Editing a minibinder against a Clostridium Gfo/Idh/MocA family protein

The target is a Gfo/Idh/MocA family protein from Clostridium, and the sequence here may represent a single domain. Its site spans strands rich in aromatic and aliphatic side chains, bordered by helices and loops carrying charged and polar groups. All structures and binding outcomes described here are computed rather than measured.

Target sequence: MIKWGIIAPGSIANAFAKEVKNTKDGILSAVYGRNEDKTKEFAKIHKIDKYYSDIDEFLKDEDIDAVYIATPHNVHMEYAKKCVKAKKHILCEKSFSYNYKTGKEVIDLAKEYNVFSWMFWHTPVIQELERLRQEDCREFKA

Starting binder sequence: NEYKRYRKNFKAAMKMIAAFARLRKAKKISEKAYKKALEKANKIVDEFLEAEEKDEEIDVDKIDEKFQQILRAAQ

A model of the two together, with the target as the first chain:
Amino acid sequence: MIKWGIIAPGSIANAFAKEVKNTKDGILSAVYGRNEDKTKEFAKIHKIDKYYSDIDEFLKDEDIDAVYIATPHNVHMEYAKKCVKAKKHILCEKSFSYNYKTGKEVIDLAKEYNVFSWMFWHTPVIQELERLRQEDCREFKA
Amino acid sequence: NEYKRYRKNFKAAMKMIAAFARLRKAKKISEKAYKKALEKANKIVDEFLEAEEKDEEIDVDKIDEKFQQILRAAQ
């Protein structure tokens, strides 16, 4: 059974948490977020045992196998690279402004660290995700 | 509808990540076999990104078939 970590709480992260519960292959193990109170509440709602407000402590948690990156698109690649260097598998949604060169950097890093990375998008769903991501981005920047 | 296709593709991605995580944790295949399977899978992801840059239509079911073949060959 695969143990998932989440970076960071928000509407996209809620959708992911719901999908993990629909699978037989994984459970939610940890969540990271800069806002401790919001992160603790997210963990409580989704019955996640561990929450972190220090990214390094989150990444040192050996119980986390893979990480879903639910941050705004402007910081996706930064968190993706950190997770890959910590030898975590990653799942990250591609933003509308995604480009091949940036995605290639993450894929090449994943090869170096022997982890699997996946990025995807779908046009009709992207409009809904962009609306949700803009909500998270405003809150994240503030 | 498109939302259902998105969820199908999302579940497929989660399934593949879980498969590779299990292969690494179980240690029932050699490190060499794991790295070879991972290299093939990451190459498919790279091909997917190239196809999208060219605005080419992407057949997710064909990609999933390729992933399943990689997993079977590794075991």

The binder is a helical protein of 75 residues that meets the target mainly through its first two helices. Each mutant makes one edit to the incumbent, the best binder so far.

Aspartate in place of Glu52, in the second helix, is predicted to spare affinity for the target. Glutamate forms a salt bridge with the target's Lys94 and rests against its Trp121, with a hydrogen bond there too. The shorter aspartate keeps the tryptophan contacts but loses the bridge, suggesting that this charge pair is dispensable. The incumbent stays.

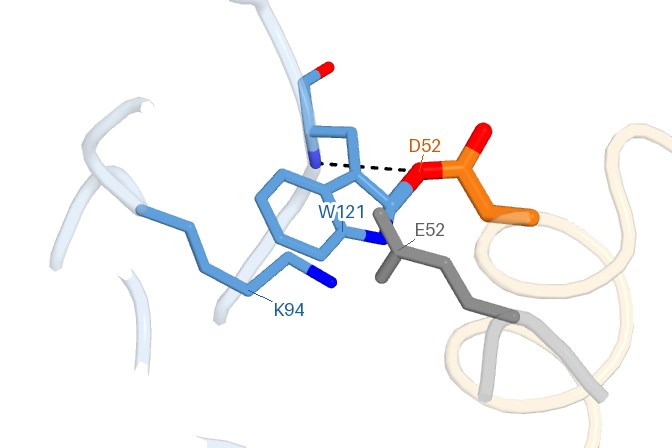
Aspartate (orange) in place of the binder's Glu52 (gray), with target residues Lys94 and Trp121 in blue. The close-ups each come from a single predicted structure, whose polar contacts are dashed; the text counts only contacts that most of the models share.

Were the binder to take on leucine in place of Phe67, the expected result would be essentially unchanged binding. This third-helix ring lies against the target's Phe116 and Trp118, whereas leucine reaches only Trp118. The binder's Arg24 also lets go of the target's His89. A smaller hydrophobic group seems adequate, but with no gain, phenylalanine remains.

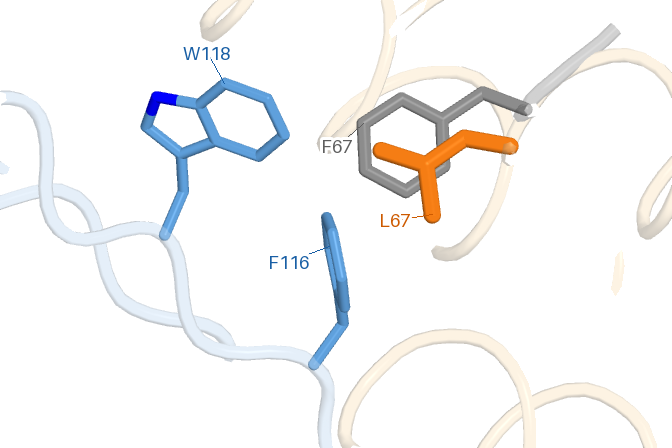
Leucine in place of Phe67, with the target's Phe116 and Trp118.

Methionine in place of Leu49, in the second helix, renders the modelled binder neither more nor less potent. Both side chains touch the target's Tyr100 and Gly103, and the flexible methionine gives up target Tyr98 for Ile107 and Met119. This looks like an even exchange of nonpolar contacts, and the edit is set aside.

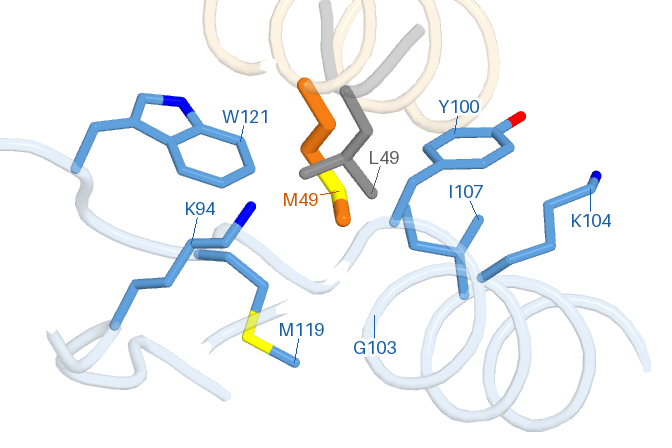
Methionine in place of Leu49, with target residues including Tyr100, Gly103, Ile107 and Met119.

Introduced into the incumbent's first helix, aspartate in place of Tyr6 produces no net change in predicted binding. Tyrosine hydrogen bonds to the target's Glu93 and leans on its Phe120, Val125 and Leu129. Aspartate finds no lasting partner. The contacts do not explain why so much can go at no apparent cost. Tyrosine stays.

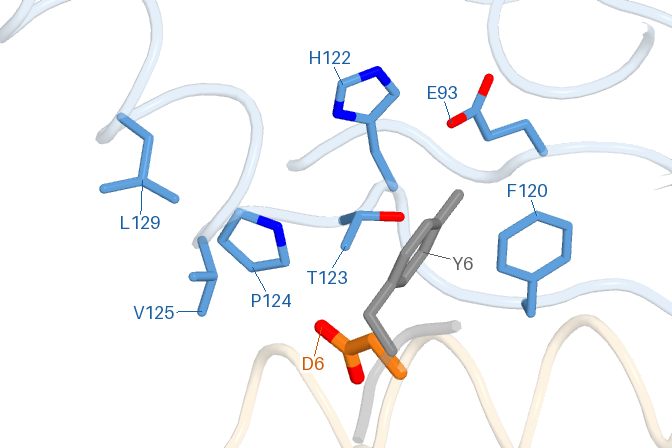
Aspartate in place of Tyr6, with target residues including Glu93, Phe120, Val125 and Leu129.

Lysine in place of Arg24, late in the first helix, leaves computed affinity about where it was. Arginine's branched tip hydrogen bonds to the target's His89 and the backbone of its Lys87. Lysine preserves the charge but holds neither contact, while the binder's Phe48 picks up the target's Trp118. Arginine's bonds appear replaceable, though the incumbent stands.

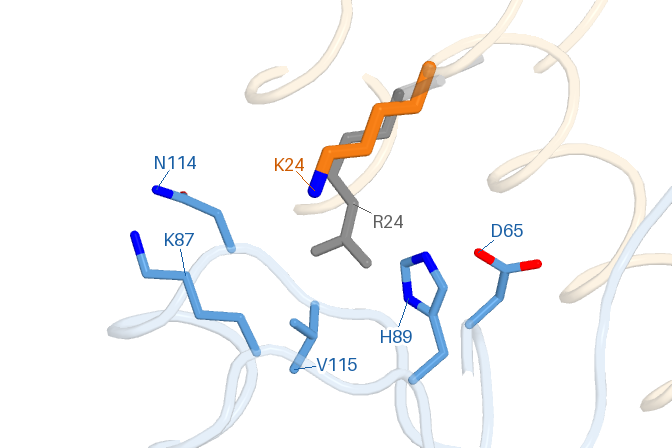
Lysine in place of Arg24, with target residues including Asp65, Lys87 and His89.

Were the binder to take on glutamate in place of Ala18, the result would be an improvement in predicted binding. This first-helix alanine touches only the target's Ile2. Glutamate keeps that contact and extends to hydrogen bond with the target's Trp4 and Thr23, while the binder's Lys25 gains a bond to the backbone of target Met1. A carboxylate is a good acceptor for tryptophan's ring NH and threonine's hydroxyl, which plausibly outweighs its closeness to the target's negatively charged Asp25. This mutant becomes the incumbent.

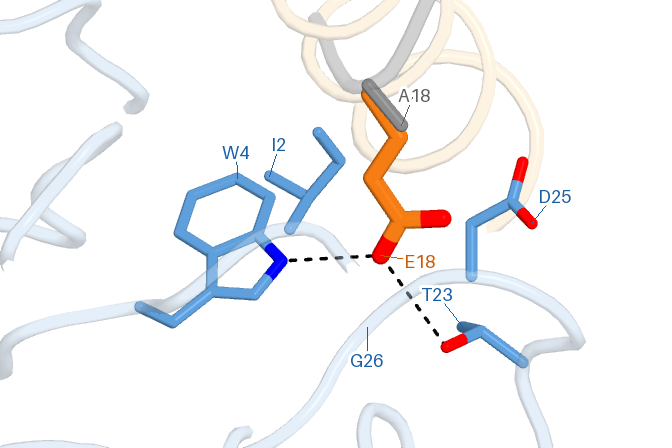
Glutamate in place of Ala18, with the target's Ile2, Trp4, Thr23, Asp25 and Gly26.

Leucine in place of Phe67, now alongside the binder's Glu18, renders the design no more or less potent in the predictions. This time leucine loses the target's Trp118 and only grazes its Phe116. A similar outcome in both backgrounds suggests that these third-helix contacts contribute little. The edit is dropped.

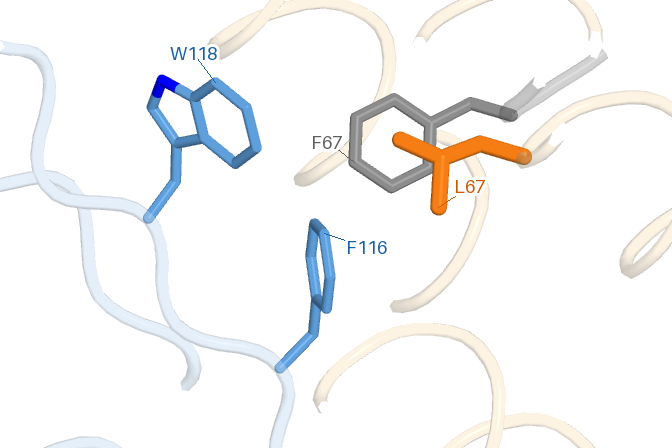
Leucine in place of Phe67, beside the target's Phe116 and Trp118.

Introduced into the incumbent, tyrosine in place of Phe20 produces no net change in modelled binding. The original first-helix ring sits against the target's Phe116. With a hydroxyl added, it leaves that partner and merely brushes the target's His89. The binder's Asn42 regains a hydrogen bond to the backbone of target Val115, which may compensate. Phenylalanine is retained.

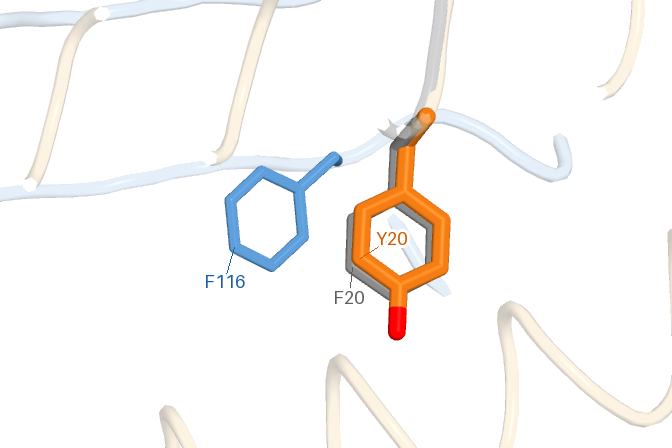
Tyrosine in place of Phe20, with the target's Phe116.

Valine in place of Glu2 is expected to leave affinity much the same. At the start of the first helix, glutamate scarcely reaches the target's Val125, while valine settles against it. The nonpolar pairing makes chemical sense but may be too peripheral to matter, and it is not carried forward.

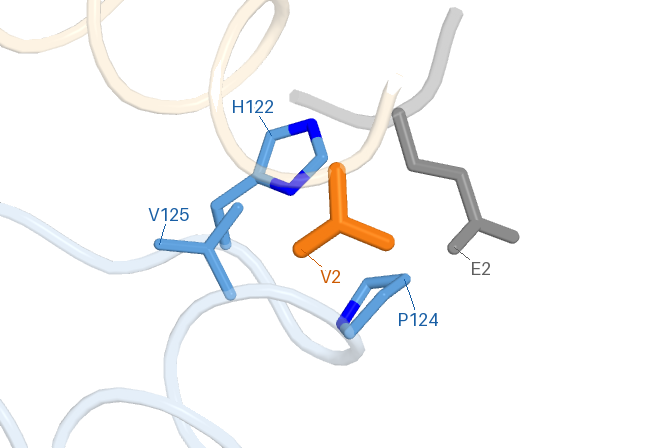
Valine in place of Glu2, with the target's His122, Pro124 and Val125.

Were the binder to take on tyrosine in place of Phe10, computed binding would hold steady. Either ring extends from the first helix to lie among the target's Phe16, Glu19, Tyr68 and Phe120. The hydroxyl adds no hydrogen bond to the target, so the shared aromatic ring probably does the work. The incumbent is unchanged.

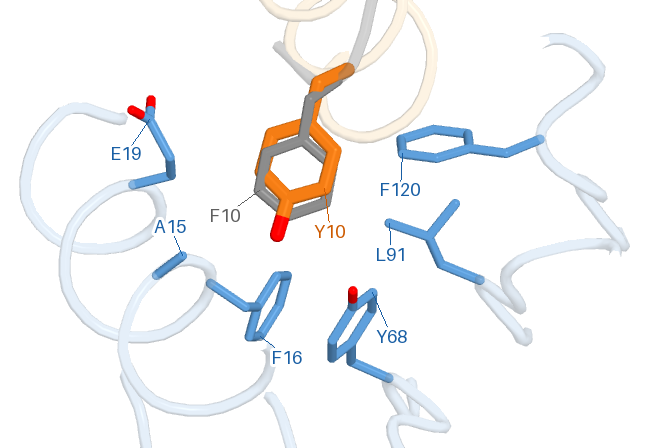
Tyrosine in place of Phe10, with target residues including Phe16, Glu19, Tyr68 and Phe120.

Isoleucine in place of Ala13, midway along the first helix, leaves the binder's predicted potency about level. Alanine already touches the target's Trp118 and Phe120, and the larger, branched side chain meets the same rings. Extra bulk seems to be tolerated without finding a new partner, and alanine stays.

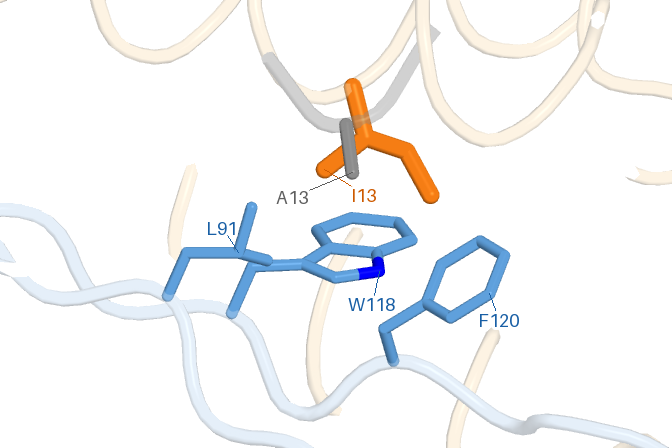
Isoleucine in place of Ala13, with the target's Leu91, Trp118 and Phe120.

Introduced into the second helix, isoleucine in place of Asn42 makes no appreciable difference to predicted binding. It keeps asparagine's contact with the target's Lys111 and adds its Ile107, a suitable hydrophobic neighbor. Meanwhile, the binder's Glu52 loses its salt bridge to target Lys94. Both changes may be minor, and the edit is not kept.

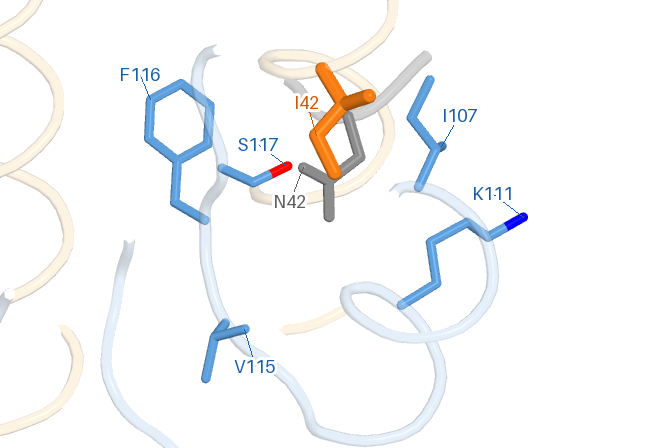
Isoleucine in place of Asn42, with target residues including Ile107 and Lys111.

Glycine in place of Ala13 boosts predicted affinity for the target. Alanine's methyl group rests on the target's Trp118 and Phe120, whereas glycine only skims its Leu91 and Trp118. The gains appear nearby: the binder's Asn9 hydrogen bonds to target Trp118, and the binder's Tyr6 and Asn9 both meet target Phe120. Glycine usually costs a helix some stability, but removing the methyl may let these neighbors settle closer. The new incumbent carries both Gly13 and Glu18.

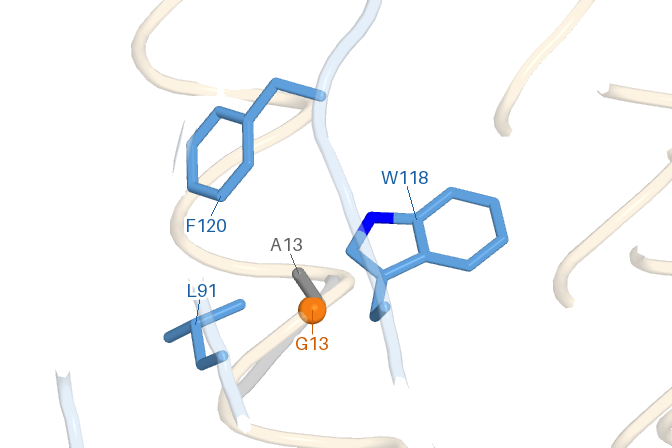
Glycine in place of Ala13, with the target's Leu91, Trp118 and Phe120.

Were the binder to take on histidine in place of Tyr6, the modelled result would be no real change in binding. Tyrosine's hydrogen bond to the target's Glu93 disappears, as does its packing against target Phe120, Val125, Ile126 and Leu129. The smaller ring lies against the target's Trp121 instead. As with aspartate, the position seems more permissive than its contacts imply. Tyrosine remains.

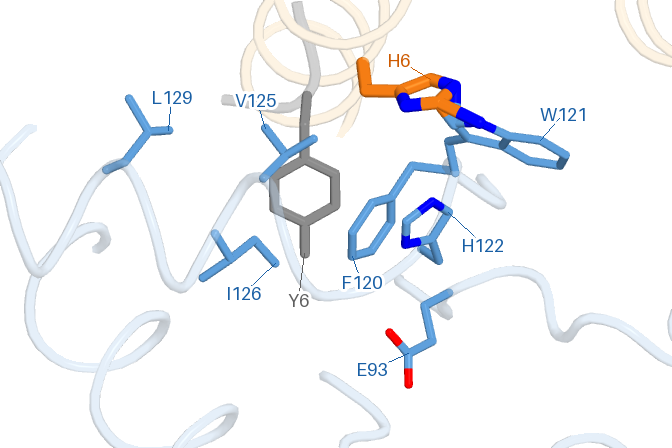
Histidine in place of Tyr6, with target residues including Glu93, Phe120, Trp121 and Val125.

Histidine in place of Glu52 renders the binder neither more nor less potent, by prediction. It gives up the salt bridge to the target's Lys94 but still touches and hydrogen bonds to its Trp121. Glutamate, aspartate and histidine all engage that tryptophan, suggesting that a negative charge is optional here. Glutamate stays.

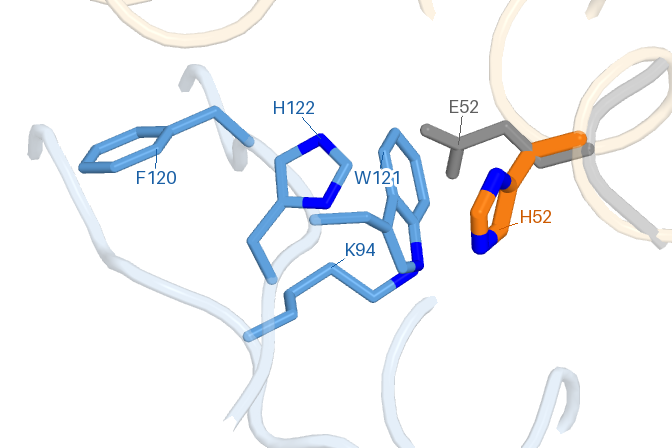
Histidine in place of Glu52, with the target's Lys94, Phe120, Trp121 and His122.

Introduced into the incumbent, phenylalanine in place of Leu49 produces a gain in predicted binding. The ring keeps leucine's contacts with the target's Tyr98, Tyr100, Gly103 and Ile107, and adds its Lys104. Nearby, the binder's Glu52 reaches target Phe120 and the binder's Glu53 forms a salt bridge with target Lys94, although binder Asn9 loses its bond to target Trp118. A broad, rigid ring may cover the surface over the target's glycine better than leucine or methionine can. The edit is kept.

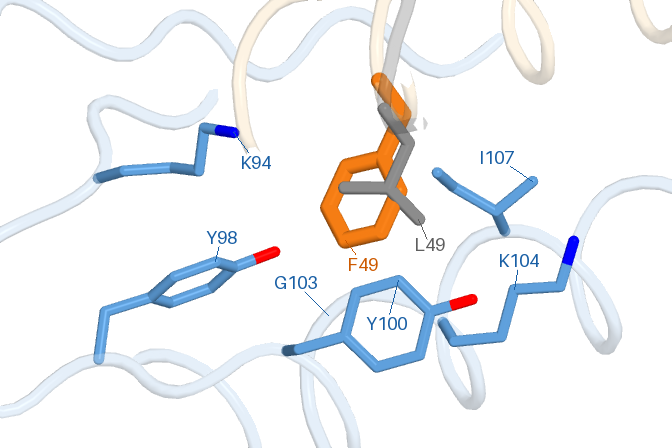
Phenylalanine in place of Leu49, with the target's Lys94, Tyr98, Tyr100, Gly103, Lys104 and Ile107.

The best design overall combines Gly13, Glu18 and Phe49. It is predicted to bind far better than the starting binder, and its interface is modelled with confidence.

Final binder sequence: NEYKRYRKNFKAGMKMIEAFARLRKAKKISEKAYKKALEKANKIVDEFFEAEEKDEEIDVDKIDEKFQQILRAAQ

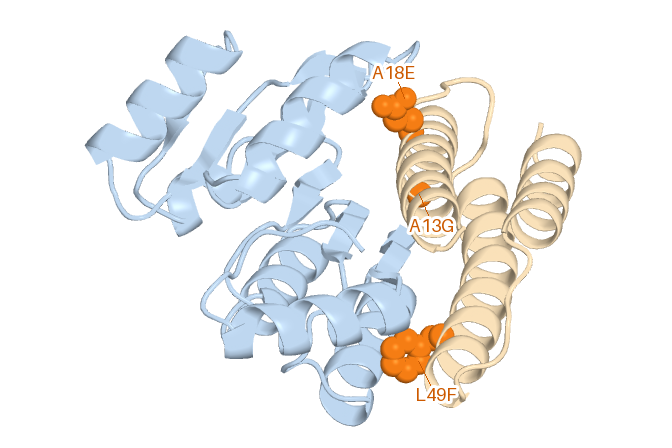
The final complex, with the target pale blue, the binder pale orange and side chains that differ from the start as orange spheres.

The predictions favor a hydrophobic center with polar partners around it. The binder's Phe10, Met14 and Ile17 cover the target's Trp4, Phe16 and Leu91, while the binder's Met16, Phe20, Leu38 and Val45 surround target Phe116. At the edges, salt bridges join binder Arg7 and Lys11 to target Glu19, binder Arg22 to target Asp25, binder Lys25 to target Asp65, and binder Asp46 to target Lys104 and Lys111. Most of these positions go unedited, so their importance is inferred from the structure.

On that foundation, the predictions favor a long hydrogen bond acceptor, glutamate, at binder position 18, an aromatic ring at 49, and glycine at 13, where isoleucine's extra bulk brings no benefit. No mutant is predicted to be clearly worse, so the things to avoid are unproductive choices: adding hydroxyls at binder positions 10 and 20, adding hydrophobicity at 2 and 42, or assuming that the well-connected side chains at 6, 24 and 52 are indispensable.